The target is a bacterial winged helix-turn-helix DNA-binding protein.

Target sequence: MGSNAASGWTMFSNHAHVLICLVEDPTRTLREVAARVGITERAVQRIVSDLEEAEIVARQRVGRRNEYKLFLDKPLRHPLESHRTMAEVVALITQR

Starting antibody Fv, with VH and VL each numbered sequentially: VH: EVTLKESGPALVKPTQTLTLTCTFSGFSLEADRVGIGWIRQPPGKALEWLANIYYEGRKNYNPSLKNRLTISKDTSKNQVVLTMTNMDPVDTATYYCARLRPSSFDVWGQGTMVTVSS VL: DIQMTQSPSSLSASVGDRVTITCLASEDIYKQLAWYQQKPGKAPKLLIYAAYWLQSGVPSRFSGSGSGTDYTLTISSLQPEDFATYYCQQSFLSPYTFGGGTKVEIK

The predicted pose of the binder on its target:
């Protein structure tokens, strides 16, 4: 339900983790994303819905699978970080 | 029908400040949740991005020019203004404004040629 | 800064030919790439956004592909009106850099 300090916490929310999965491969199924993030598929569906509502993600049916469009030039939402973009967070995490 | 039009001086002397105005119609920054960007093109050369302003007021500048550029909007006039200080002959270019959607510039103005010369 | 390298810088082709233009990013841009067409004396026109998606009103002979650092614009059957210079632009990280352009000439 809420965060559990005994099981550990992370600096980035599961919204960020789901976004990273779709950045890595925008053709992933939500079941695959759920397995990779370590949460339920229902939780992933809610997160994707939140990202769609914020216009960070859009899905399109391509054949029999969804493909996700990503709009990473969107600013981060919190006032403390709104001068930065999603792309900057993605680059921080994914670039080696 | 979406249109954008750049206006400003055709000739600027070195060291002067260039002010360009983008006047647009057929859309609203706030209602359509879009922005305006500025791009320039020296004669015979590639396009160079300058600055963006988004509907919520966030601004983004090309870092190589950031100390010379200021972008602002006036929603009531459907205008976006770019100023560029300390103009130099290398800044001679066609200057475009364009409607900014996520990840692209989907509609462009016709451009205005600015020559920087003594 | 993310550098965008287009190739070739120019090409000549006949009406009906399949034309392929490439754009290489200096680092992964996660499909945050647009293609523009520019005819002499005119403003650029958006063709493809987010690497793949055809802009409304653009003929279906234009397509985009690629991932990672390597991206491609294809014109499946070149038409006389496709004589133009083509630019890619990455939209991942500021500064949002353009490629150097590819001039397509019709024989």
């Amino acid at each position: 339900m809420g965060s559990n300090a005994a099981s550990g916490w992370t600096m980035f929310s599961n919204h960020a983790h789901v976004l990273i999965c779709l950045v890595e491969d925008p053709t992933r199924t939500l079941r695959e994303v759920a397995a990779r993030v370590g949460i339920t598929e229902r939780a992933v569906q809610r997160i994707v819905s939140d990202l769609e509502e914020a216009e960070i993600v859009a899905r399109q049916r391509v054949g029999r699978r969804n493909e996700y469009k990503l709009f990473l030039d969107k600013p981060l939402r919190h006032p403390l970080e709104s001068h930065r973009t999603m792309a900057e967070v993605v680059a921080l995490i994914t670039q080696r | 029908e979406v249109t954008l039009k750049e206006s400003g001086p055709a000739l600027v002397k070195p060291t002067q400040t260039l002010t360009l105005t983008c006047t647009f119609s057929g859309f609203s920054l706030e209602a359509d949740r879009v922005g305006i960007g500025w791009i320039r093109q020296p004669p015979g050369k590639a396009l160079e991005w300058l600055a963006n302003i988004y509907y919520e007021g966030r601004k983004n500048y090309n870092p190589s020019l950031k100390n010379r550029l200021t972008i602002s909007k006036d929603t009531s006039k459907n205008q976006v203004v770019l100023t560029m200080t300390n103009m130099d002959p290398v800044d001679t270019a066609t200057y475009y404004c364009a409607r900014l959607r996520p990840s692209s510039f989907d509609v462009w103005g016709q451009g205005t040629m600015v020559t920087v010369s003594s | 800064d993310i550098q965008m390298t287009q190739s070739p810088s120019s090409l000549s082709a006949s009406v009906g030919d399949r034309v392929t233009i490439t754009c290489l990013a200096s680092e992964d841009i996660y499909k945050q790439l647009a293609w523009y067409q520019q005819k002499p004396g005119k403003a650029p026109k958006l063709l493809i956004y987010a690497a793949y998606w055809l802009q409304s009103g653009v003929p279906s002979r234009f397509s985009g592909s690629g991932s990672g650092t390597d991206y491609t614009l294809t014109i499946s059957s070149l038409q006389p009106e496709d004589f133009a210079t083509y630019y890619c632009q990455q939209s991942f990280l500021s500064p949002y850099t353009f490629g150097g352009g590819t001039k397509v000439e019709i024989k």

All structures, and all effects of edits on binding, are computed rather than measured.

## Step 1: VL Phe92

Changing VL phenylalanine 92 to isoleucine, in CDR-L3, is expected to hurt. A smaller, branched side chain replaces the ring, but neither design is placed reliably on the target, so contacts cannot explain the result.

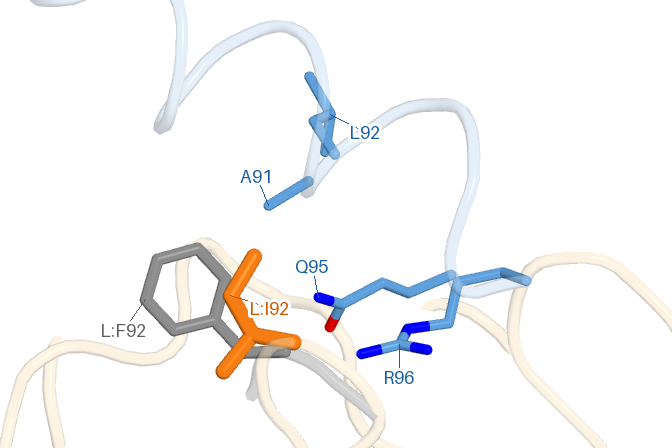
VL phenylalanine 92 (gray) to isoleucine (orange), with target Ala91, Leu92, Gln95 and Arg96 (blue) and the old binder overlaid on the new pose. Here and below, any dashes link polar atoms that lie close in one sampled model; the text goes by what most predictions agree on, which may be fewer bonds.

## Step 2: VH Glu56

The calculation disfavors VH glutamate 56 to valine. The edit removes a negative charge from CDR-H2, and the binding geometry remains uncertain.

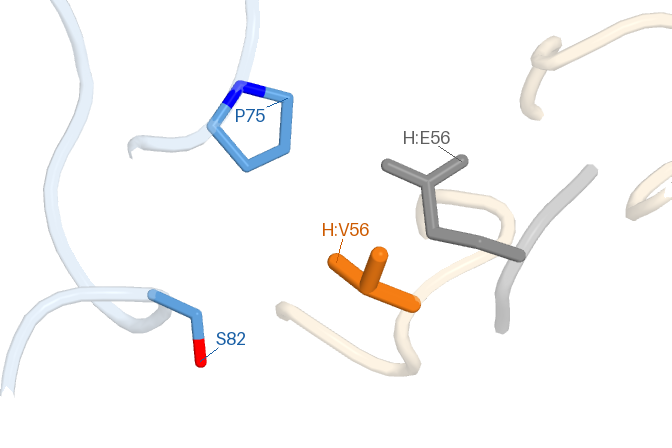
VH glutamate 56 to valine, with target Pro75 and Ser82.

## Step 3: VL Tyr30

VL tyrosine 30 to glutamine is expected to hurt. CDR-L1 trades an aromatic ring for a flexible amide, with no dependable model of either complex to interpret.

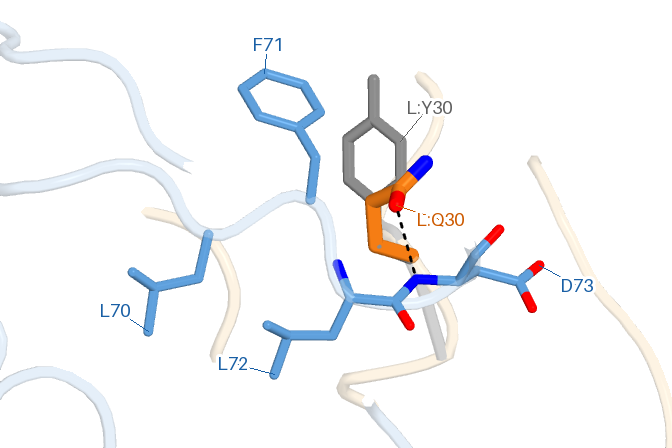
VL tyrosine 30 to glutamine, with target Leu70 through Asp73 and the old binder overlaid on the new pose.

## Step 4: VL Phe92

VL phenylalanine 92 to aspartate is disfavored. A small acid replaces a large hydrophobic group, and the pose is still unresolved. The starting sequence remains the best design so far.

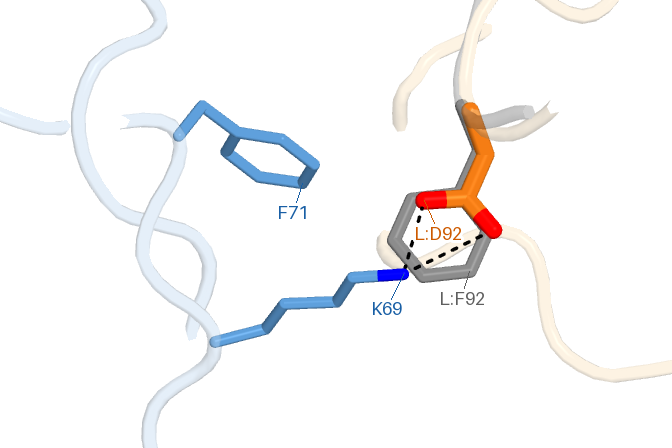
VL phenylalanine 92 to aspartate, with target Lys69 and Phe71 and the old binder overlaid on the new pose.

## Step 5: VH Pro102

VH proline 102 to glutamine, in CDR-H3, is strongly favored by the calculation. The antibody now takes a well-defined position, with VH Gln102 lying against target Phe71. Proline restricts the backbone, so its removal may let the loop fit the target, while glutamine supplies a longer side chain to meet the ring. The edit is carried forward.

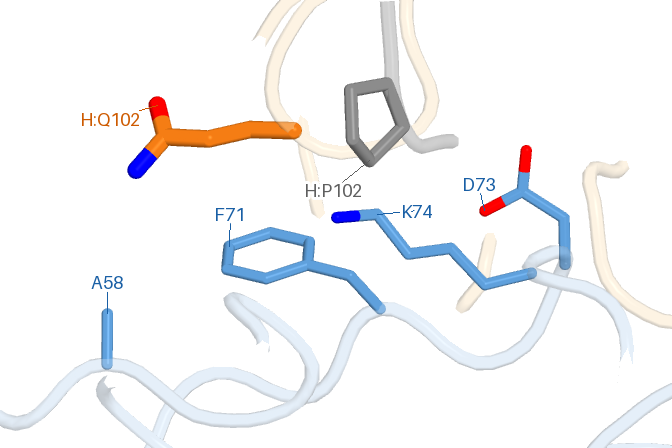
VH proline 102 to glutamine, with target Ala58, Phe71, Asp73 and Lys74.

## Step 6: VH Tyr54

In CDR-H2, VH tyrosine 54 to lysine is expected to hurt. Tyrosine hydrogen-bonds to both the backbone and side chain of target Asp73 and rests on target Pro75. Lysine keeps the backbone bond and forms a salt bridge with Asp73, but gives up Pro75. Elsewhere, VL Tyr30 gains contact with target Val90, while VL Tyr52 loses its hold on target Glu67. The gains apparently do not cover the losses, and tyrosine stays.

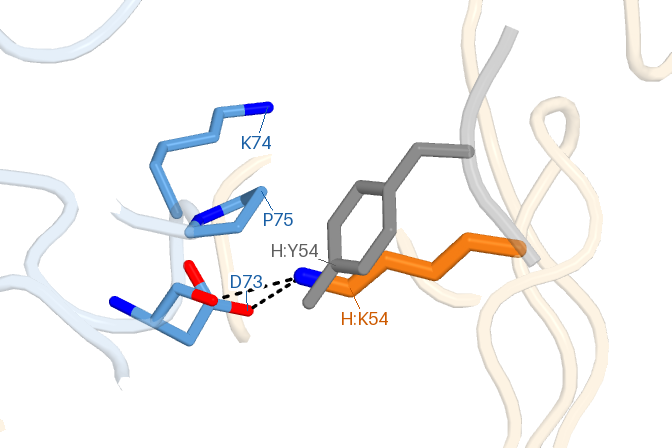
VH tyrosine 54 to lysine, with target Asp73, Lys74 and Pro75.

## Step 7: VH Ser103 and VL Leu93

Together, VH serine 103 to leucine and VL leucine 93 to arginine are strongly disfavored. Beforehand, the CDR-H3 serine touches target Phe71 and hydrogen-bonds to Asp73, and the CDR-L3 leucine sits against Ala87 and Glu88 in a target helix. Afterward, no reliable pose remains. The effects of the two edits cannot be separated here, and both are dropped.

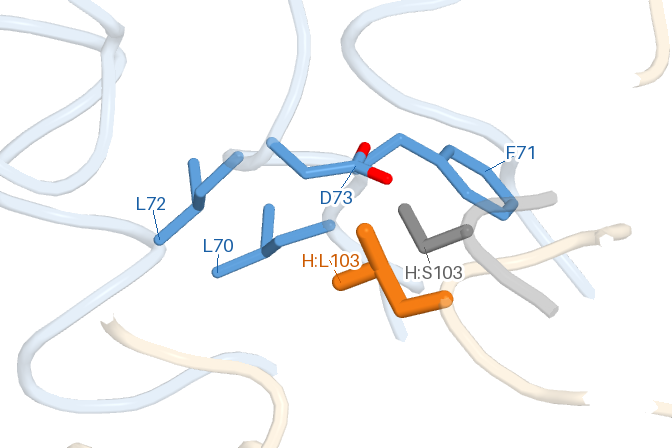
VH serine 103 to leucine, with target Leu70 through Asp73.

## Step 8: VH Ser103

VH serine 103 to phenylalanine is expected to hurt greatly. This edit alone leaves the complex poorly defined. Phenylalanine, like leucine, is bulky and cannot replace the hydroxyl's bond to target Asp73, which suggests that the site needs a small polar residue. Serine is retained.

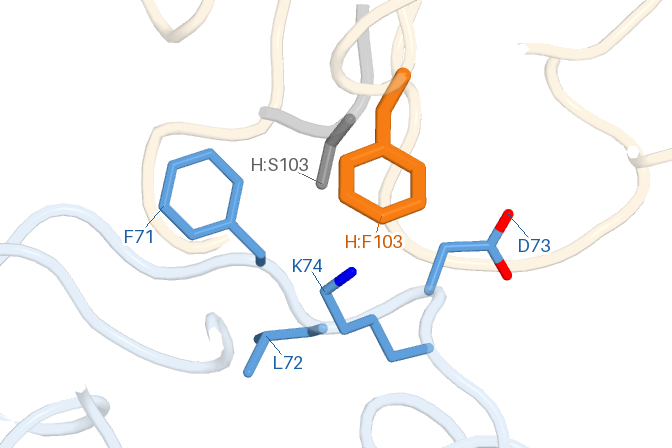
VH serine 103 to phenylalanine, with target Phe71 through Lys74.

## Step 9: VH Leu100 and VL Phe92

Combining VH leucine 100 to aspartate with VL phenylalanine 92 to methionine is heavily disfavored. The CDR-H3 leucine only grazes target Asp73, whereas the phenylalanine covers a hydrophobic patch of target Leu72, Ala87, Val90 and Ala91. The variant cannot be placed with confidence. Repulsion between the aspartates, poorer coverage of the patch, or both could be responsible. Neither edit is kept.

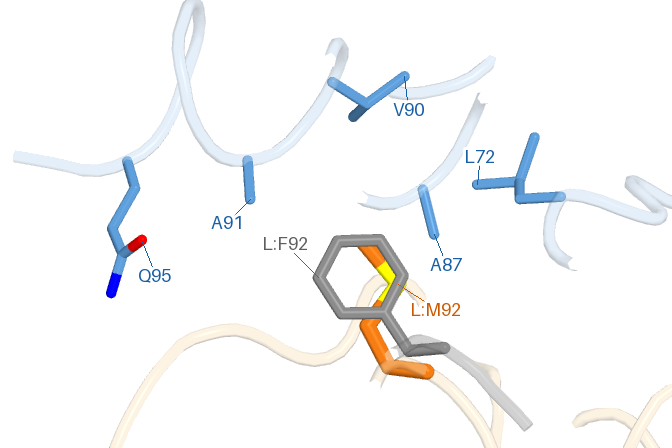
VL phenylalanine 92 to methionine, with target Leu72, Ala87, Val90 and Ala91.

## Step 10: VH Tyr54

VH tyrosine 54 to asparagine is expected to help. The shorter residue loses the hydrogen bonds to target Asp73 and only brushes Pro75. VL Tyr30 gains contact with target Val90, but it does so in the disfavored lysine variant too, so the contacts do not explain the improvement. Asparagine enters the best design so far.

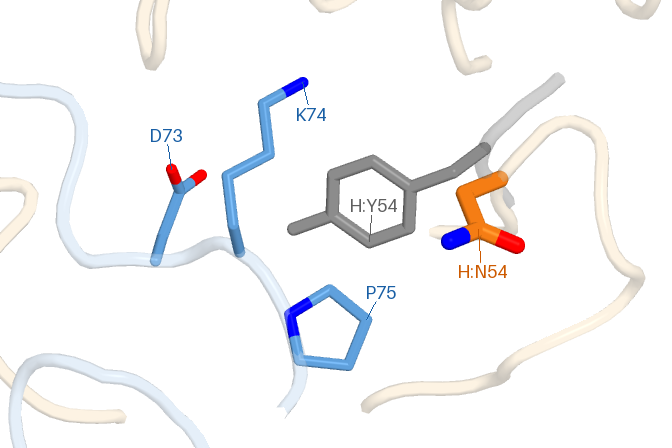
VH tyrosine 54 to asparagine, with target Asp73, Lys74 and Pro75.

## Step 11: VH Gln102

VH glutamine 102 to methionine is strongly disfavored by the calculation. Both residues lie against target Phe71, but with methionine, VL framework Tyr49 loses contact with that ring and VL Trp53 loses contact with target Glu67. The cost may therefore be indirect, arising from a shift in the neighboring VL packing. Glutamine stays.

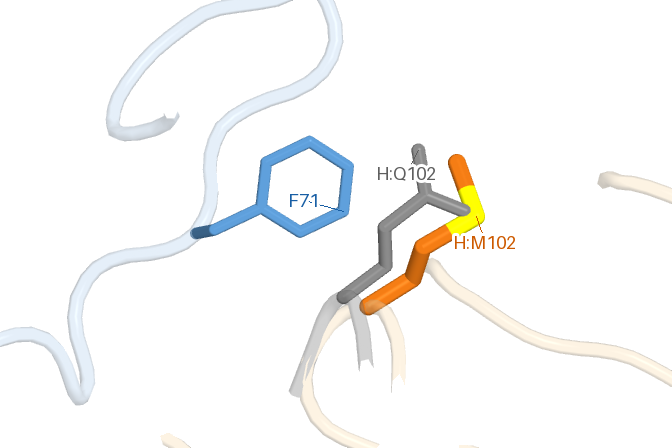
VH glutamine 102 to methionine, with target Phe71.

## Step 12: VL Lys31

VL lysine 31 to arginine, in CDR-L1, is favored. Lysine hardly reaches target Pro26, while arginine rests against it and hydrogen-bonds to the backbone of target Val23. Its longer reach and broad guanidinium group probably account for the gain, even though VL Tyr52 loses its hydrogen bond and packing with target Glu67. The edit is carried forward.

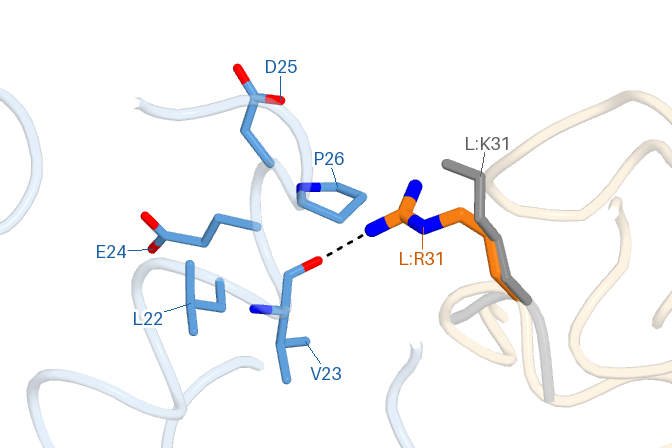
VL lysine 31 to arginine, with target Leu22 through Pro26.

## Step 13: VL Tyr96

Changing VL tyrosine 96 to tryptophan, in CDR-L3, is expected to hurt. The larger ring makes fuller contact with target Asp73, and the backbone of VL Asp28 gains a hydrogen bond to target Gln95. However, VL Arg31 loses its bond to target Val23. That loss, or added bulk beside a charged residue, may outweigh the new contacts. Tyrosine is retained.

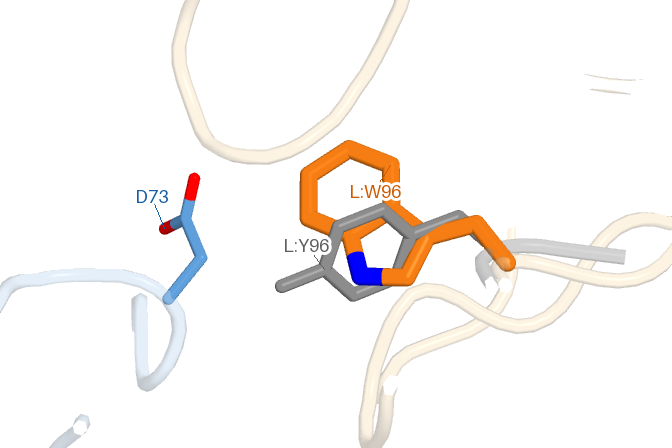
VL tyrosine 96 to tryptophan, with target Asp73.

## Step 14: VH Asn54 and VL Tyr52

VH asparagine 54 to tyrosine, paired with VL tyrosine 52 to lysine, is expected to help. Neither outgoing residue has a persistent target contact at this stage. The restored VH Tyr54 hydrogen-bonds to target Asp73, and VL Lys52, in CDR-L2, forms a salt bridge with Glu67 on a target strand. Both suit their acidic partners, but neither can be credited alone. The pair joins the best design so far.

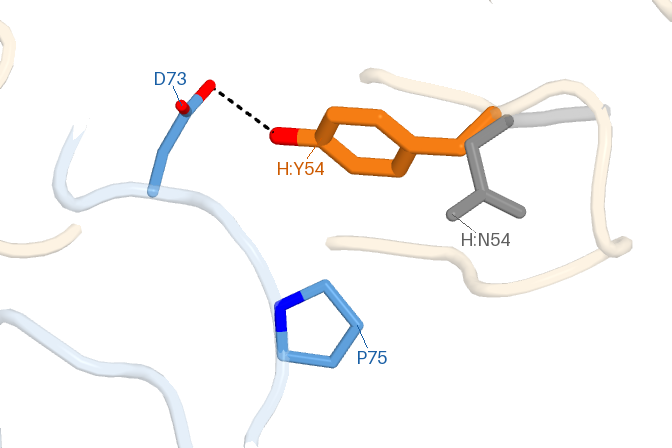
VH asparagine 54 to tyrosine, with target Asp73 and Pro75.

## Step 15: VH Gln102

VH glutamine 102 to arginine is expected to make little difference. Arginine preserves the contact with target Phe71 but brings a positive charge near target Lys69. Given the proline and methionine results, the position seems to prefer a long side chain with a polar end. Glutamine stays.

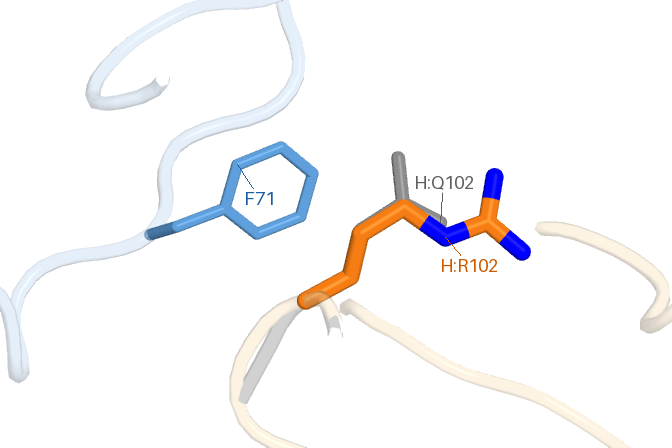
VH glutamine 102 to arginine, with target Phe71.

## Step 16: VH Tyr55

VH tyrosine 55 to tryptophan is essentially neutral in the calculation. Neither ring engages the target consistently from this CDR-H2 position, which likely explains the indifference. The edit is not adopted.

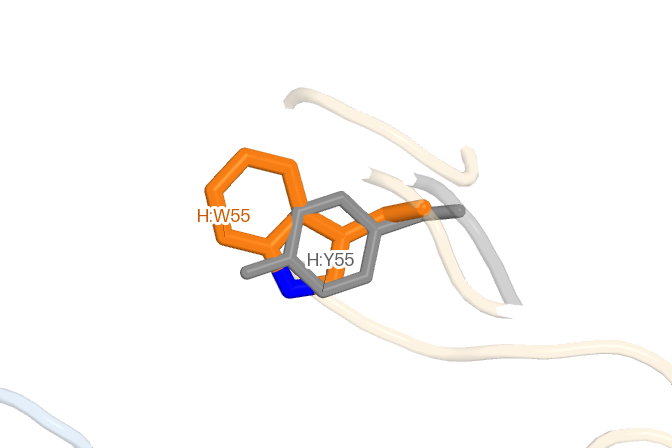
VH tyrosine 55 to tryptophan, with no target residue near enough to show.

## Step 17: VH Tyr54

VH tyrosine 54 to arginine is neither favored nor disfavored. Arginine gives up the hydrogen bond to target Asp73 and lies along target Lys74 and Pro75, close to the lysine's positive charge. The added packing may offset the lost bond and any repulsion. Tyrosine remains.

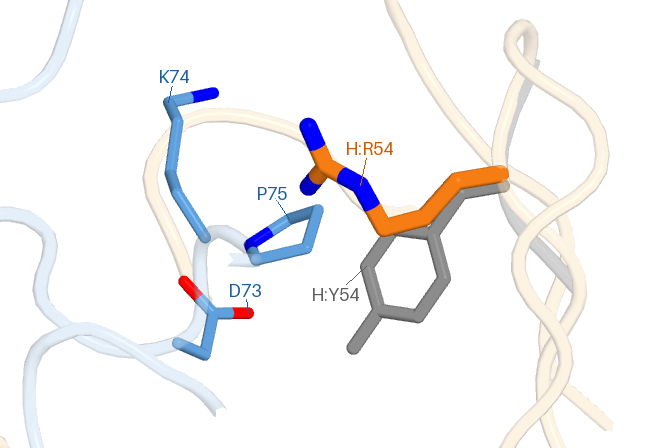
VH tyrosine 54 to arginine, with target Asp73, Lys74 and Pro75.

## Step 18: VL Trp53

In CDR-L2, VL tryptophan 53 to aspartate is expected to hurt severely. Tryptophan spans Gln60, Val62, Glu67 and Lys69 on the target's strands, whereas aspartate reaches only Lys69, forming a salt bridge. VL Tyr30 also loses its packing with target Val90 and Thr94, although VH Tyr54 gains contacts along target Asp73 to Pro75. A charge pair appears to be a poor substitute for the broad indole surface, and the edit is dropped.

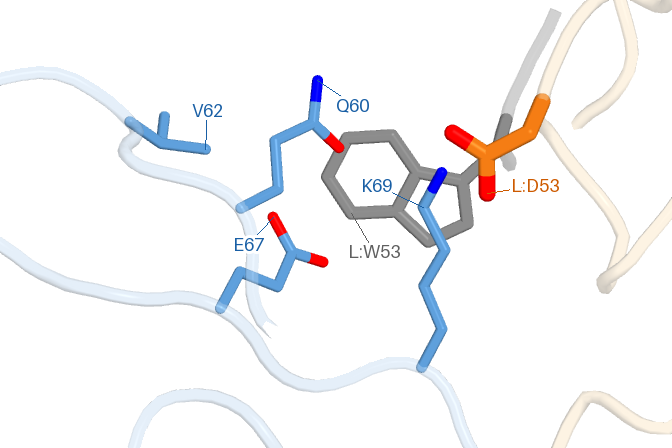
VL tryptophan 53 to aspartate, with target Gln60, Val62, Glu67 and Lys69.

## Overall best design

The design from step 14 ranks highest and is strongly favored over the start. It differs by VH proline 102 to glutamine, VL lysine 31 to arginine and VL tyrosine 52 to lysine.

Final sequence: VH: EVTLKESGPALVKPTQTLTLTCTFSGFSLEADRVGIGWIRQPPGKALEWLANIYYEGRKNYNPSLKNRLTISKDTSKNQVVLTMTNMDPVDTATYYCARLRQSSFDVWGQGTMVTVSS VL: DIQMTQSPSSLSASVGDRVTITCLASEDIYRQLAWYQQKPGKAPKLLIYAAKWLQSGVPSRFSGSGSGTDYTLTISSLQPEDFATYYCQQSFLSPYTFGGGTKVEIK

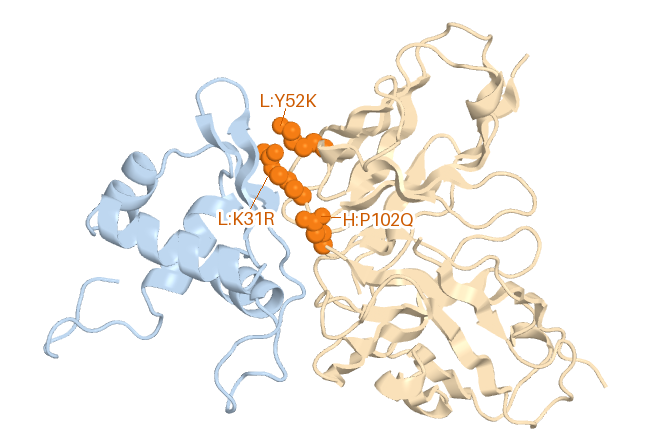
The final complex, with the target pale blue, the binder pale orange and side chains that differ from the start as orange spheres.

## What the target wants from a binder

The predictions favor polar side chains fitted closely around the target loop from Phe71 to Pro75. VH 102 does best with glutamine or arginine against target Phe71, and VH 103 with a small serine that bonds to target Asp73. VL Gln32 bonds to the backbone of target Leu70 and Leu72, while VH 54 is more tolerant of change.

On either side, the modelled interface rests on aromatic residues: VL Trp53 and Tyr49 at the target's strands, and VL Phe92 and Tyr30 on the helical surface around target Val90. Positive residues complete it, with VL Arg31 against target Pro26, VL Lys52 paired with target Glu67 and VH Arg33 with target Glu55.

The calculation argues against proline or methionine at VH 102, bulky hydrophobic residues at VH 103, lysine at VH 54, tryptophan at VL 96, and the tested replacements of the rings at VL 30, 53 and 92. A new salt bridge is not expected to help when it costs established aromatic packing.